# A minibinder for RuvC, mutation by mutation

The starting design is a 77-residue minibinder that rests two helices against its target, the crossover junction endodeoxyribonuclease RuvC. All structures and binding effects described here are computed, not measured.

Target sequence: MTLILGIDPGSRITGYGVVRDTGRGCVYVASGCIRTGTGSGELHERLQIVYRGVREVIKTYGPVTMGIEKVFMARNADSALKLGQARGAAIVAGAEEALEIAEYTATQVKQAVAGTGGANKEQVMMMVMHLLKLTQKPQIDASDALAIALCHAHTRSSLIPHGLGTARSRGGRLRL

Starting binder sequence: DEEDEKFERRIRLFLYLFRIFLEIVSDILKEIEESGGEEKEEKKKFLKEFIKNYIENNKEFIKKIPEFYLRKLLELQ

Folding the sequences together gives this model.
């Protein structure tokens, strides 16, 4: 039974999702957004909001490991820098709470959650909702964070028994 | 052996996700039967694309499964 945090970093909105890996699938625990638009707009205040928000999620729900998405898309240097700064704040929050931290590409997340690296966002959200038995669509950034949490759970698990037979417990991580 | 274990884990994850995919397909087909107009057509479009993507992106992986076990068998000499 492992509590897993997923983080979708963003300079204005950082998504989070928490799931529990039961060994027989994942159970929804929590999800939401950390919004930096409630401060004065200064960089250090926005980063503080991200850092404190991630720490509060960790303290509230008690995850022991965190997945976070790699960022490779840069529309311009300023956007890439701001996203990297927010991402760094989230990573430091996890590291200070002694979480194991793993990073995933968008393609890895799609492959591990939707069964195809070519999935679009709607297909990924549908898989997230069914995997976690959600009846209402979560906010888009929260949904993306839940997908990252599920990706991390599926990648860490060597055993997912789902009625087709008994899988034996083995250590290791799924690599995609 | 580590690469073989990784491949077997990919098989198990694929089967798990495929079961969820089939549940989604079944649920949406029922919704299509109960809907009409623009909503029905949007659901049909979504489902068609989802199924097509699943077929195209997984057919090569599915072919590799029996090839993997045949290789393992031949290595037992």
């Amino acid at each position: 039974m492992t509590l897993i945090l997923g983080i979708d970093p963003g300079s204005r909105i950082t998504g989070y999702g928490v799931v529990r890996d039961t060994g027989r699938g994942c159970v929804y625990v929590a999800s939401g957004c950390i919004r930096t638009g409630t401060g004065s707009g200064e960089l250090h205040e926005r980063l503080q909001i991200v850092y404190r928000g991630v720490r509060e999620v960790i303290k509230t729900y008690g995850p022991v490991t965190m997945g976070i998405e790699k960022v490779f898309m840069a529309r311009n240097a300023d956007s890439a820098l701001k996203l990297g700064q927010a991402r760094g704040a989230a990573i430091v929050a996890g590291a200070e709470e002694a979480l194991e931290i793993a990073e995933y590409t968008a393609t890895q997340v799609k492959q591990a959650v939707a069964g195809t690296g070519g999935a679009n966002k709607e297909q990924v959200m549908m898989m997230v909702m069914h995997l976690l038995k959600l009846t209402q669509k979560p906010q888009i950034d929260a949904s993306d964070a839940l997908a990252i949490a599920l990706c991390h759970a599926h990648t860490r698990s060597s055993l997912i028994p789902h009625g087709l037979g008994t899988a034996r417990s083995r250590g290791g991580r799924l690599r995609l | 052996d580590e690469e073989d274990e990784k491949f077997e884990r990919r098989i198990r994850l694929f089967l798990y996700l495929f079961r969820i995919f089939l549940e989604i397909v079944s649920d949406i087909l029922k919704e299509i039967e109960e809907s009409g107009g623009e909503e029905k057509e949007e659901k049909k479009k979504f489902l068609k694309e989802f199924i097509k993507n699943y077929i195209e992106n997984n057919k090569e992986f599915i072919k590799k499964i029996p090839e993997f076990y045949l290789r393992k068998l031949l290595e037992l000499q």

The binder's first helix lays L13, Y16, L17, I20 and I24 across a largely nonpolar surface that includes target A112, V113, M126, M127 and L131. Its second helix sets F46 and F50 beside target Q123, and its N53, N57 and N58 make hydrogen bonds nearby.

Every mutation is in the binder. Each trial is compared with the reference, meaning the best design so far.

## 1. What do E5R and Y16F do to the starting design?

Prediction: The variant is far less likely to bind, by the model, and has no reliable placement. On the first helix, Y16 lies against target L131 and I160, while E5 has no lasting contact. Phenylalanine keeps the ring but drops the hydroxyl, which may matter here, although the charge reversal at position 5 could also be responsible. Neither mutation is kept.

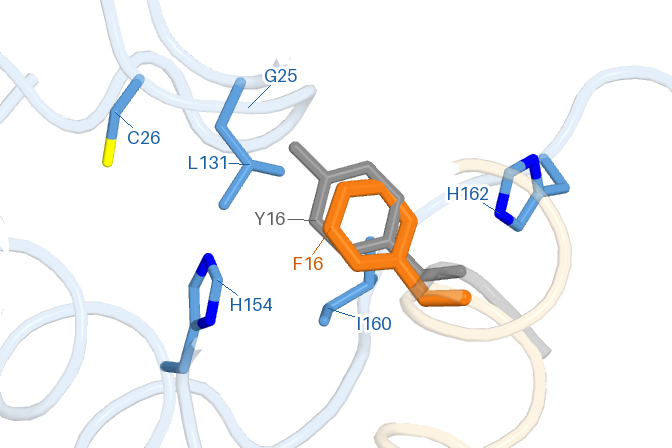
Y16F near target L131, H154 and I160, with the old side chain gray, the new one orange and target residues blue. Dashes in these pictures mark polar contacts in a single prediction; the text counts only contacts that most of the models share.

## 2. How does the binder fare with R12S and L15Y?

Prediction: It is predicted to bind about as well as before. R12 only grazes target S158, and serine similarly grazes L159. L15 has no regular partner, whereas the larger tyrosine reaches target L164 and L176. That added contact brings the pair no net benefit, so the reference stays.

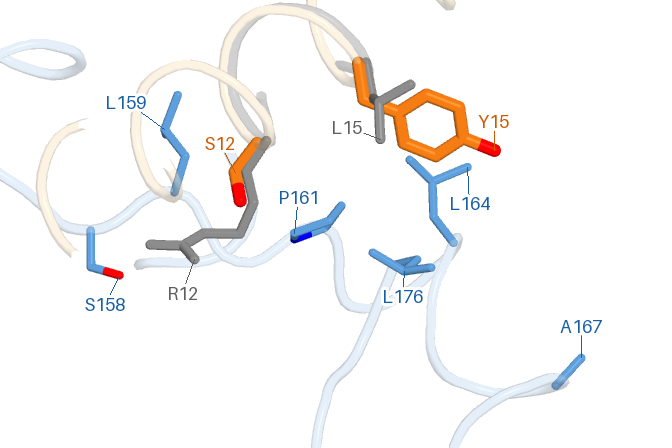
R12S and L15Y with target S158, L159, L164 and L176.

## 3. What follows from K6W and Y16L?

Prediction: The modelled interface deteriorates sharply, and the pair is dropped. K6 makes no consistent contact, but Y16 does, with target L131 and I160. The variant cannot be positioned with confidence. Leucine is greasy but shorter and not aromatic, so a second setback at position 16 suggests that nonpolar character alone is insufficient, though W6 may contribute.

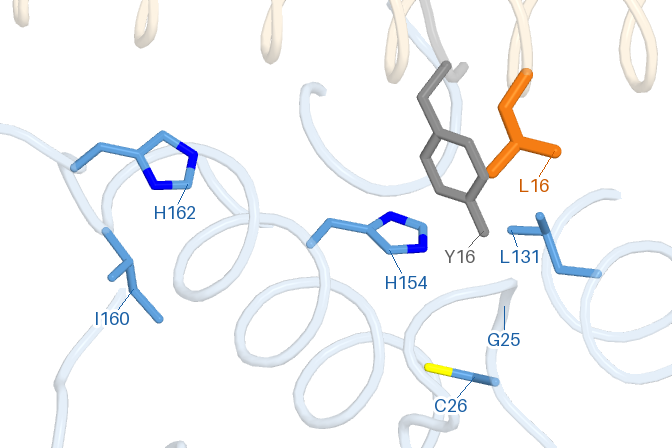
Y16L among target L131, H154 and I160.

## 4. Do R19P and I55V make a difference?

Prediction: The pair is predicted to be harmless but no help, leaving the reference unchanged. Neither position 19 in the first helix nor 55 in the second holds on to the target, before or after. Proline usually disturbs a helix, so this tolerance is no assurance that the fold would be unaffected.

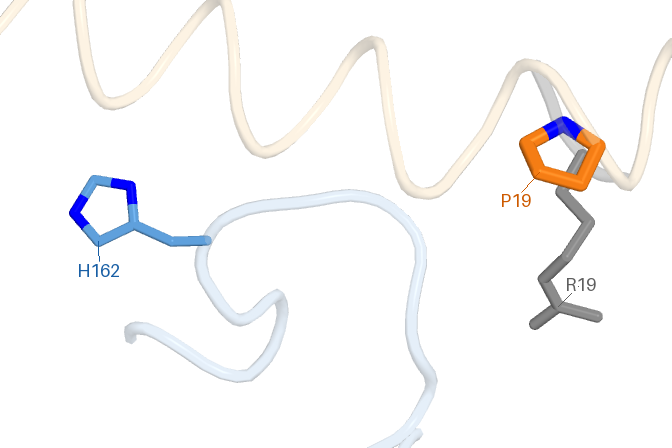
R19P shown with target H162.

## 5. What happens with F46D and N58H?

Prediction: This is a much poorer predicted binder, and it is set aside. Both positions belong to the second helix: F46 rests on target E122, Q123 and M126, and N58 hydrogen-bonds to the backbone of target G115. No dependable arrangement remains. Aspartate replaces a broad ring with a negative charge near E122, and histidine may not reproduce the backbone bond; either could explain the loss.

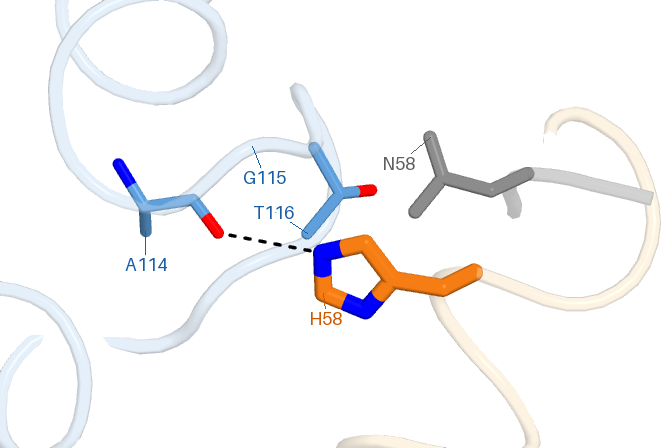
N58H beside target A114, G115 and T116.

## 6. How do K6L and F50K affect binding?

Prediction: The binder is predicted to bind far worse, so the reference holds. F50 covers target Q123 and M127, while K6 has no stable partner. The model cannot settle where the variant sits. A charged lysine is probably a poor substitute for a ring against methionine, although it is not tested apart from K6L.

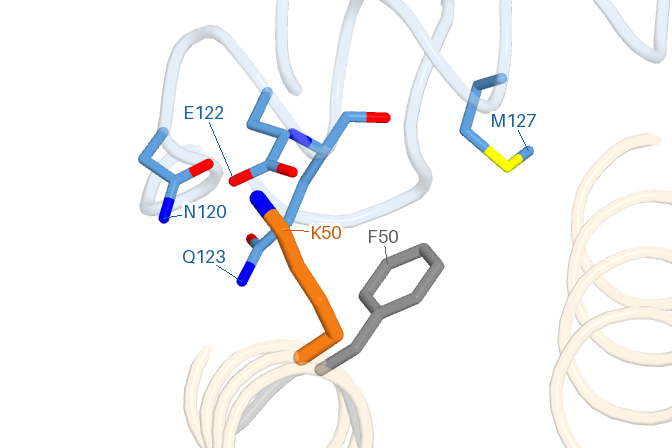
F50K, overlaid on the reference pose, with target E122, Q123 and M127.

## 7. What comes of R9E and F46I?

Prediction: Together they are predicted to be very harmful, and both are discarded. In the reference, R9 leans on target S158 and F46 on target E122, Q123 and M126; the variant's position is uncertain. Isoleucine stays nonpolar but lacks the ring's reach, which may be needed here. Reversing the charge at position 9 is another possible cause.

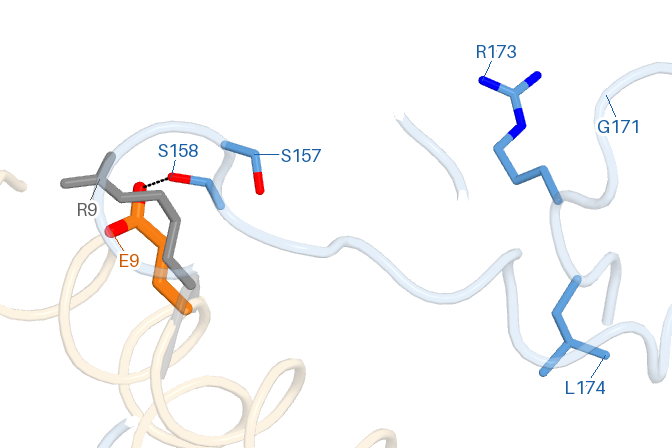
R9E near target S157, S158 and R173.

## 8. What is the effect of R10S and Y16N?

Prediction: By the model, binding becomes much less likely, and the reference is retained. R10 has no lasting contact to lose. Asparagine, small and polar, is unlikely to cover target L131 and I160 as Y16 does, and no clear binding position emerges. Three replacements of Y16 now accompany large losses, pointing to a need for tyrosine itself, though each comes with a second mutation.

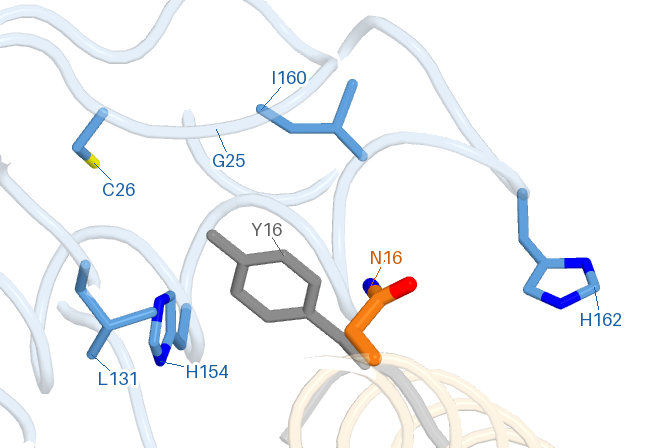
Y16N with target L131, H154 and I160.

## 9. Where do L13N and I24S leave the design?

Prediction: They leave a far poorer predicted binder, which goes no further. L13 sits against target A112 and H154, and I24 against target M126, M127 and H130. The variant lacks a trustworthy placement. Making both ends of the first helix's nonpolar stripe polar probably removes useful burial, but the two effects cannot be separated.

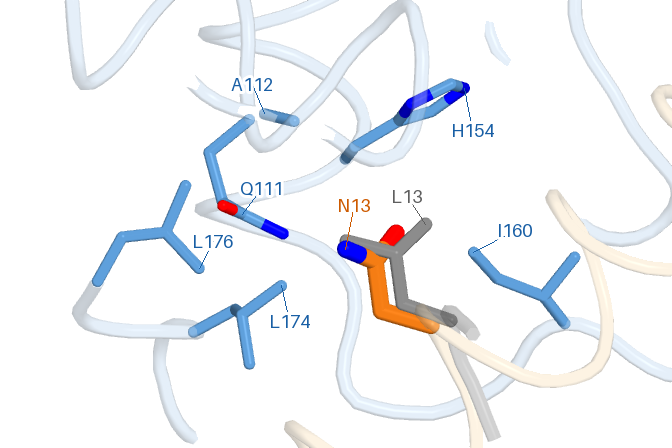
L13N, superimposed on the reference pose, near target A112 and H154.

## 10. What about K6R and L13E?

Prediction: The modelled interface deteriorates badly, and neither mutation is adopted. K6R preserves the charge at a position without regular contact. L13E puts an acid where leucine meets target A112 and H154, and the binder no longer docks convincingly. Taken with L13N, this suggests that position 13 needs a nonpolar side chain.

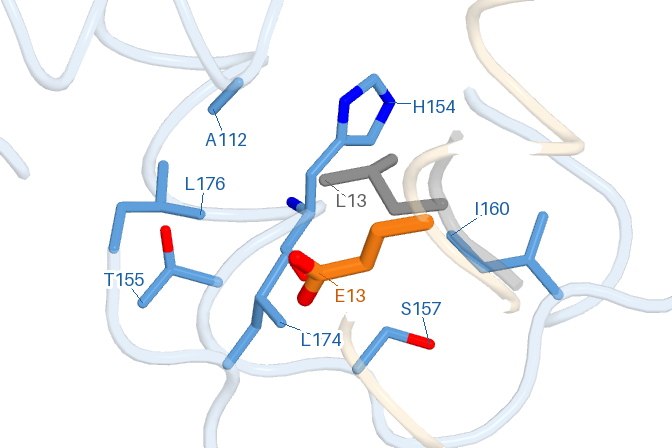
L13E, laid onto the reference pose, with target A112, H154 and I160.

## 11. How does the design respond to L15R and N57H?

Prediction: It is predicted to bind much worse, so the reference stands. Position 15 has no consistent contact as leucine or arginine. H57 keeps the hydrogen bond and packing that N57 makes with target T116, and also reaches target G118. These contacts do not explain the loss.

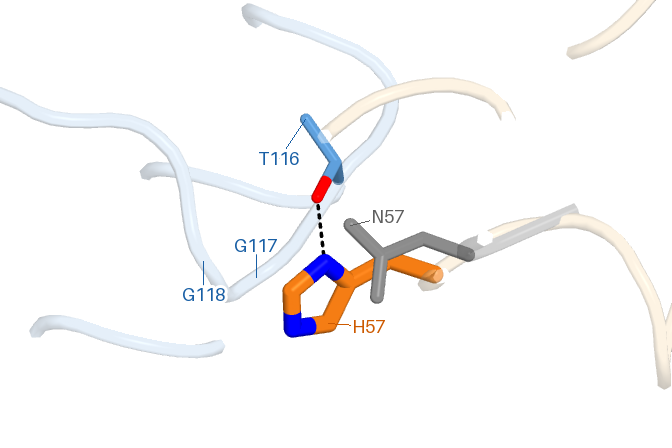
N57H alongside target T116, G117 and G118.

## 12. What do I24V and Y54F bring?

Prediction: The modelled interface improves, and this variant becomes the reference. V24 keeps target M126 and H130 but gives up M127. On the second helix, Y54 rests on target G115, whereas F54 only brushes A114 and G115. The binder shifts, bringing its I20 onto target H130 and its I28 onto target M126. The smaller valine may let the helix settle more snugly, though removing the hydroxyl at position 54 could also help.

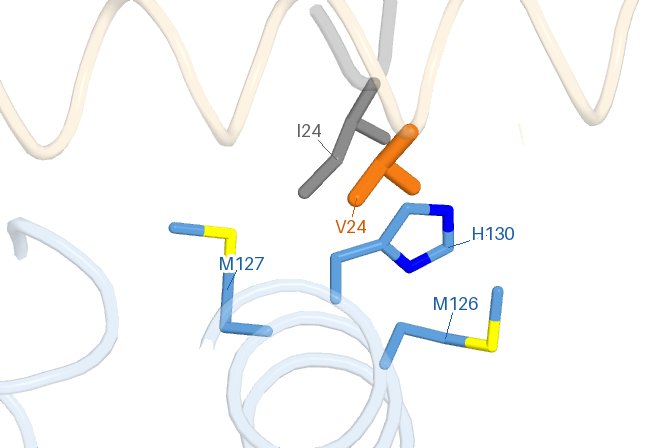
I24V against target M126, M127 and H130.

## 13. What happens when E5W and E23L are added?

Prediction: The result is far less likely to bind, by the model, and is not carried forward. E5 has no steady partner, E23 merely skims target H130, and the variant has no convincing placement. Such sparse contacts do not account for the drop. Trading two negative charges for nonpolar groups might affect the first helix itself or its attraction to the target.

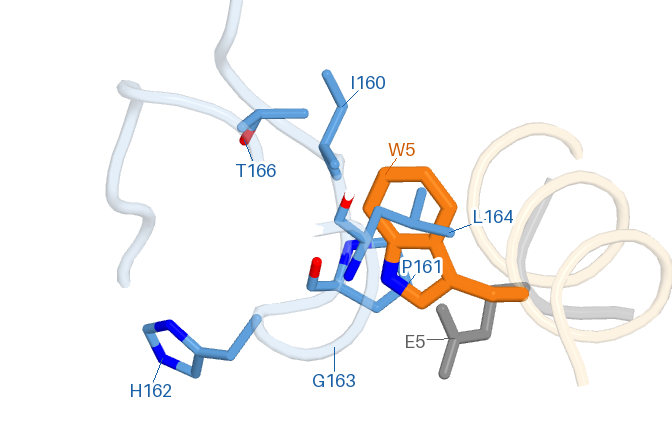
E5W, overlaid on the reference pose, near target I160, P161 and H162.

## 14. How do I20T and V24I compare with the reference?

Prediction: The binder is predicted to bind worse, so I20 and V24 stay. T20 touches the same target residues as I20 (M127, H130 and L131), but is smaller and more polar. I24 regains target M127, yet the binder shifts: its I28 leaves target M126 and its F50 leaves M127. This fits the idea that extra bulk at position 24 hinders neighboring contacts, though threonine may share the blame.

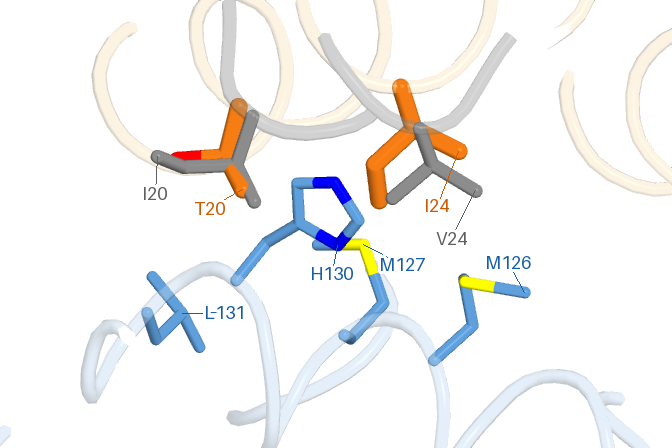
I20T and V24I with target M126, M127, H130 and L131.

## 15. What results from L15Q and L17F?

Prediction: The pair is predicted to be severely harmful and is dropped. L15 only just reaches target L174, whereas L17 nestles among target V113, M127 and L131. The variant cannot be placed reliably. A rigid phenyl ring may fit that recess poorly, although an effect of Q15 is not excluded.

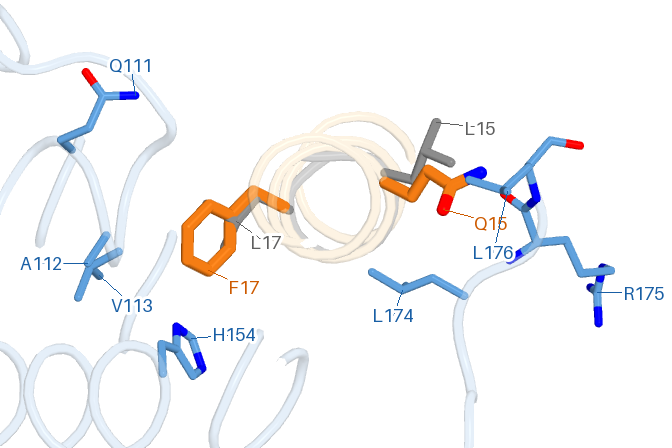
L17F and L15Q, superimposed on the reference pose, with target V113, H154 and L174.

## 16. What do E49D and N57G change?

Prediction: They give a better predicted binder, the new reference. Position 49 stays acidic and only grazes target Q123 either way. G57 gives up the hydrogen bond and packing with target T116, leaving a faint touch, so the contacts do not explain the gain. Considered alongside N57H, it may mean that less bulk suits this target loop, but neither mutation is tested alone.

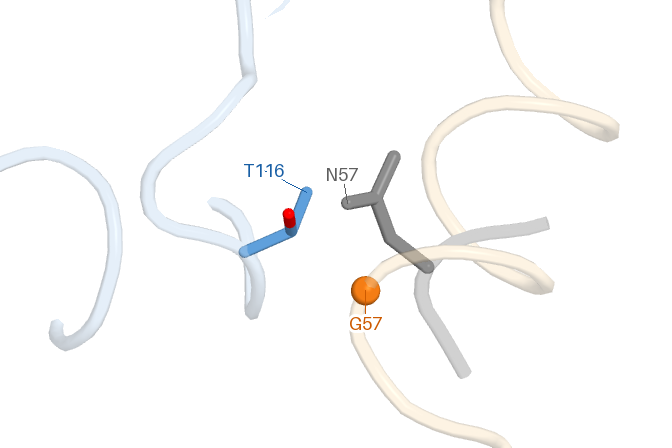
N57G next to target T116.

## 17. How do L17V and E23L play out?

Prediction: The modelled interface deteriorates, and the reference is kept. Position 23 skims target H130 as either glutamate or leucine. V17 loses leucine's contacts with target V113, M127 and L131 and meets A114 instead. Valine appears too short for the recess; with L17F, this suggests a need for leucine's size and shape. However, E23L also appears in trial 13 and may contribute.

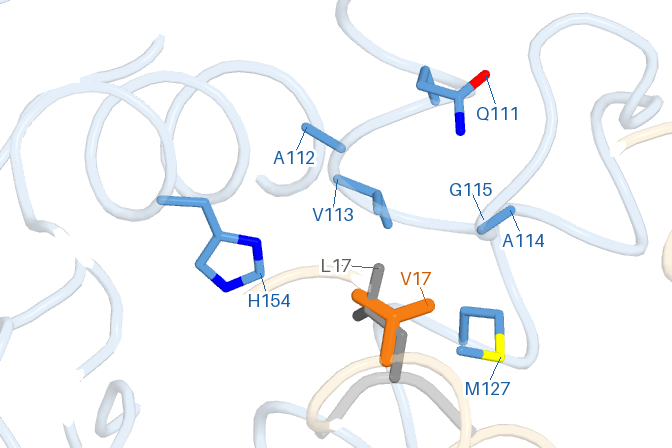
L17V among target V113, A114 and M127.

## Which design is best overall?

The design from trial 16 carries I24V, E49D, Y54F and N57G. It is predicted to bind far better than the starting design, with a confidently modelled interface.

Final binder sequence: DEEDEKFERRIRLFLYLFRIFLEVVSDILKEIEESGGEEKEEKKKFLKDFIKNFIEGNKEFIKKIPEFYLRKLLELQ

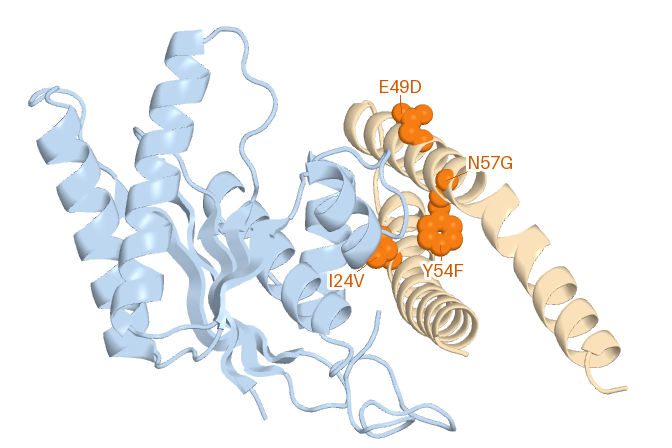
The whole final complex, with the target pale blue, the binder pale orange and side chains that differ from the start as orange spheres.

## What does this target want from a binder?

Because mutations come in pairs, preferences at single positions are inferences. The predictions favor a well-fitted nonpolar stripe on the binder's first helix: L13 against target H154, Y16 against L131 and H154, and L17 among V113, M127 and L131. The stripe continues with binder I20, a compact V24 and I28 over the target's M126–L131 stretch.

On the second helix, they favor aromatic F46 and F50 over target Q123, M126 and M127. The best design also keeps hydrogen bonds from binder D27 to target H130, N53 to Q123, and N58 to the G115 backbone. It has glycine at position 57, so a side-chain bond to target T116 appears dispensable.

The predictions argue against polar or charged replacements at binder positions 13, 20, 46 and 50, against replacing Y16, and against enlarging or shortening L17. They also counsel caution with histidine at 57 and with removing the acids at 5 and 23. Additional contacts alone do not make a better predicted binder.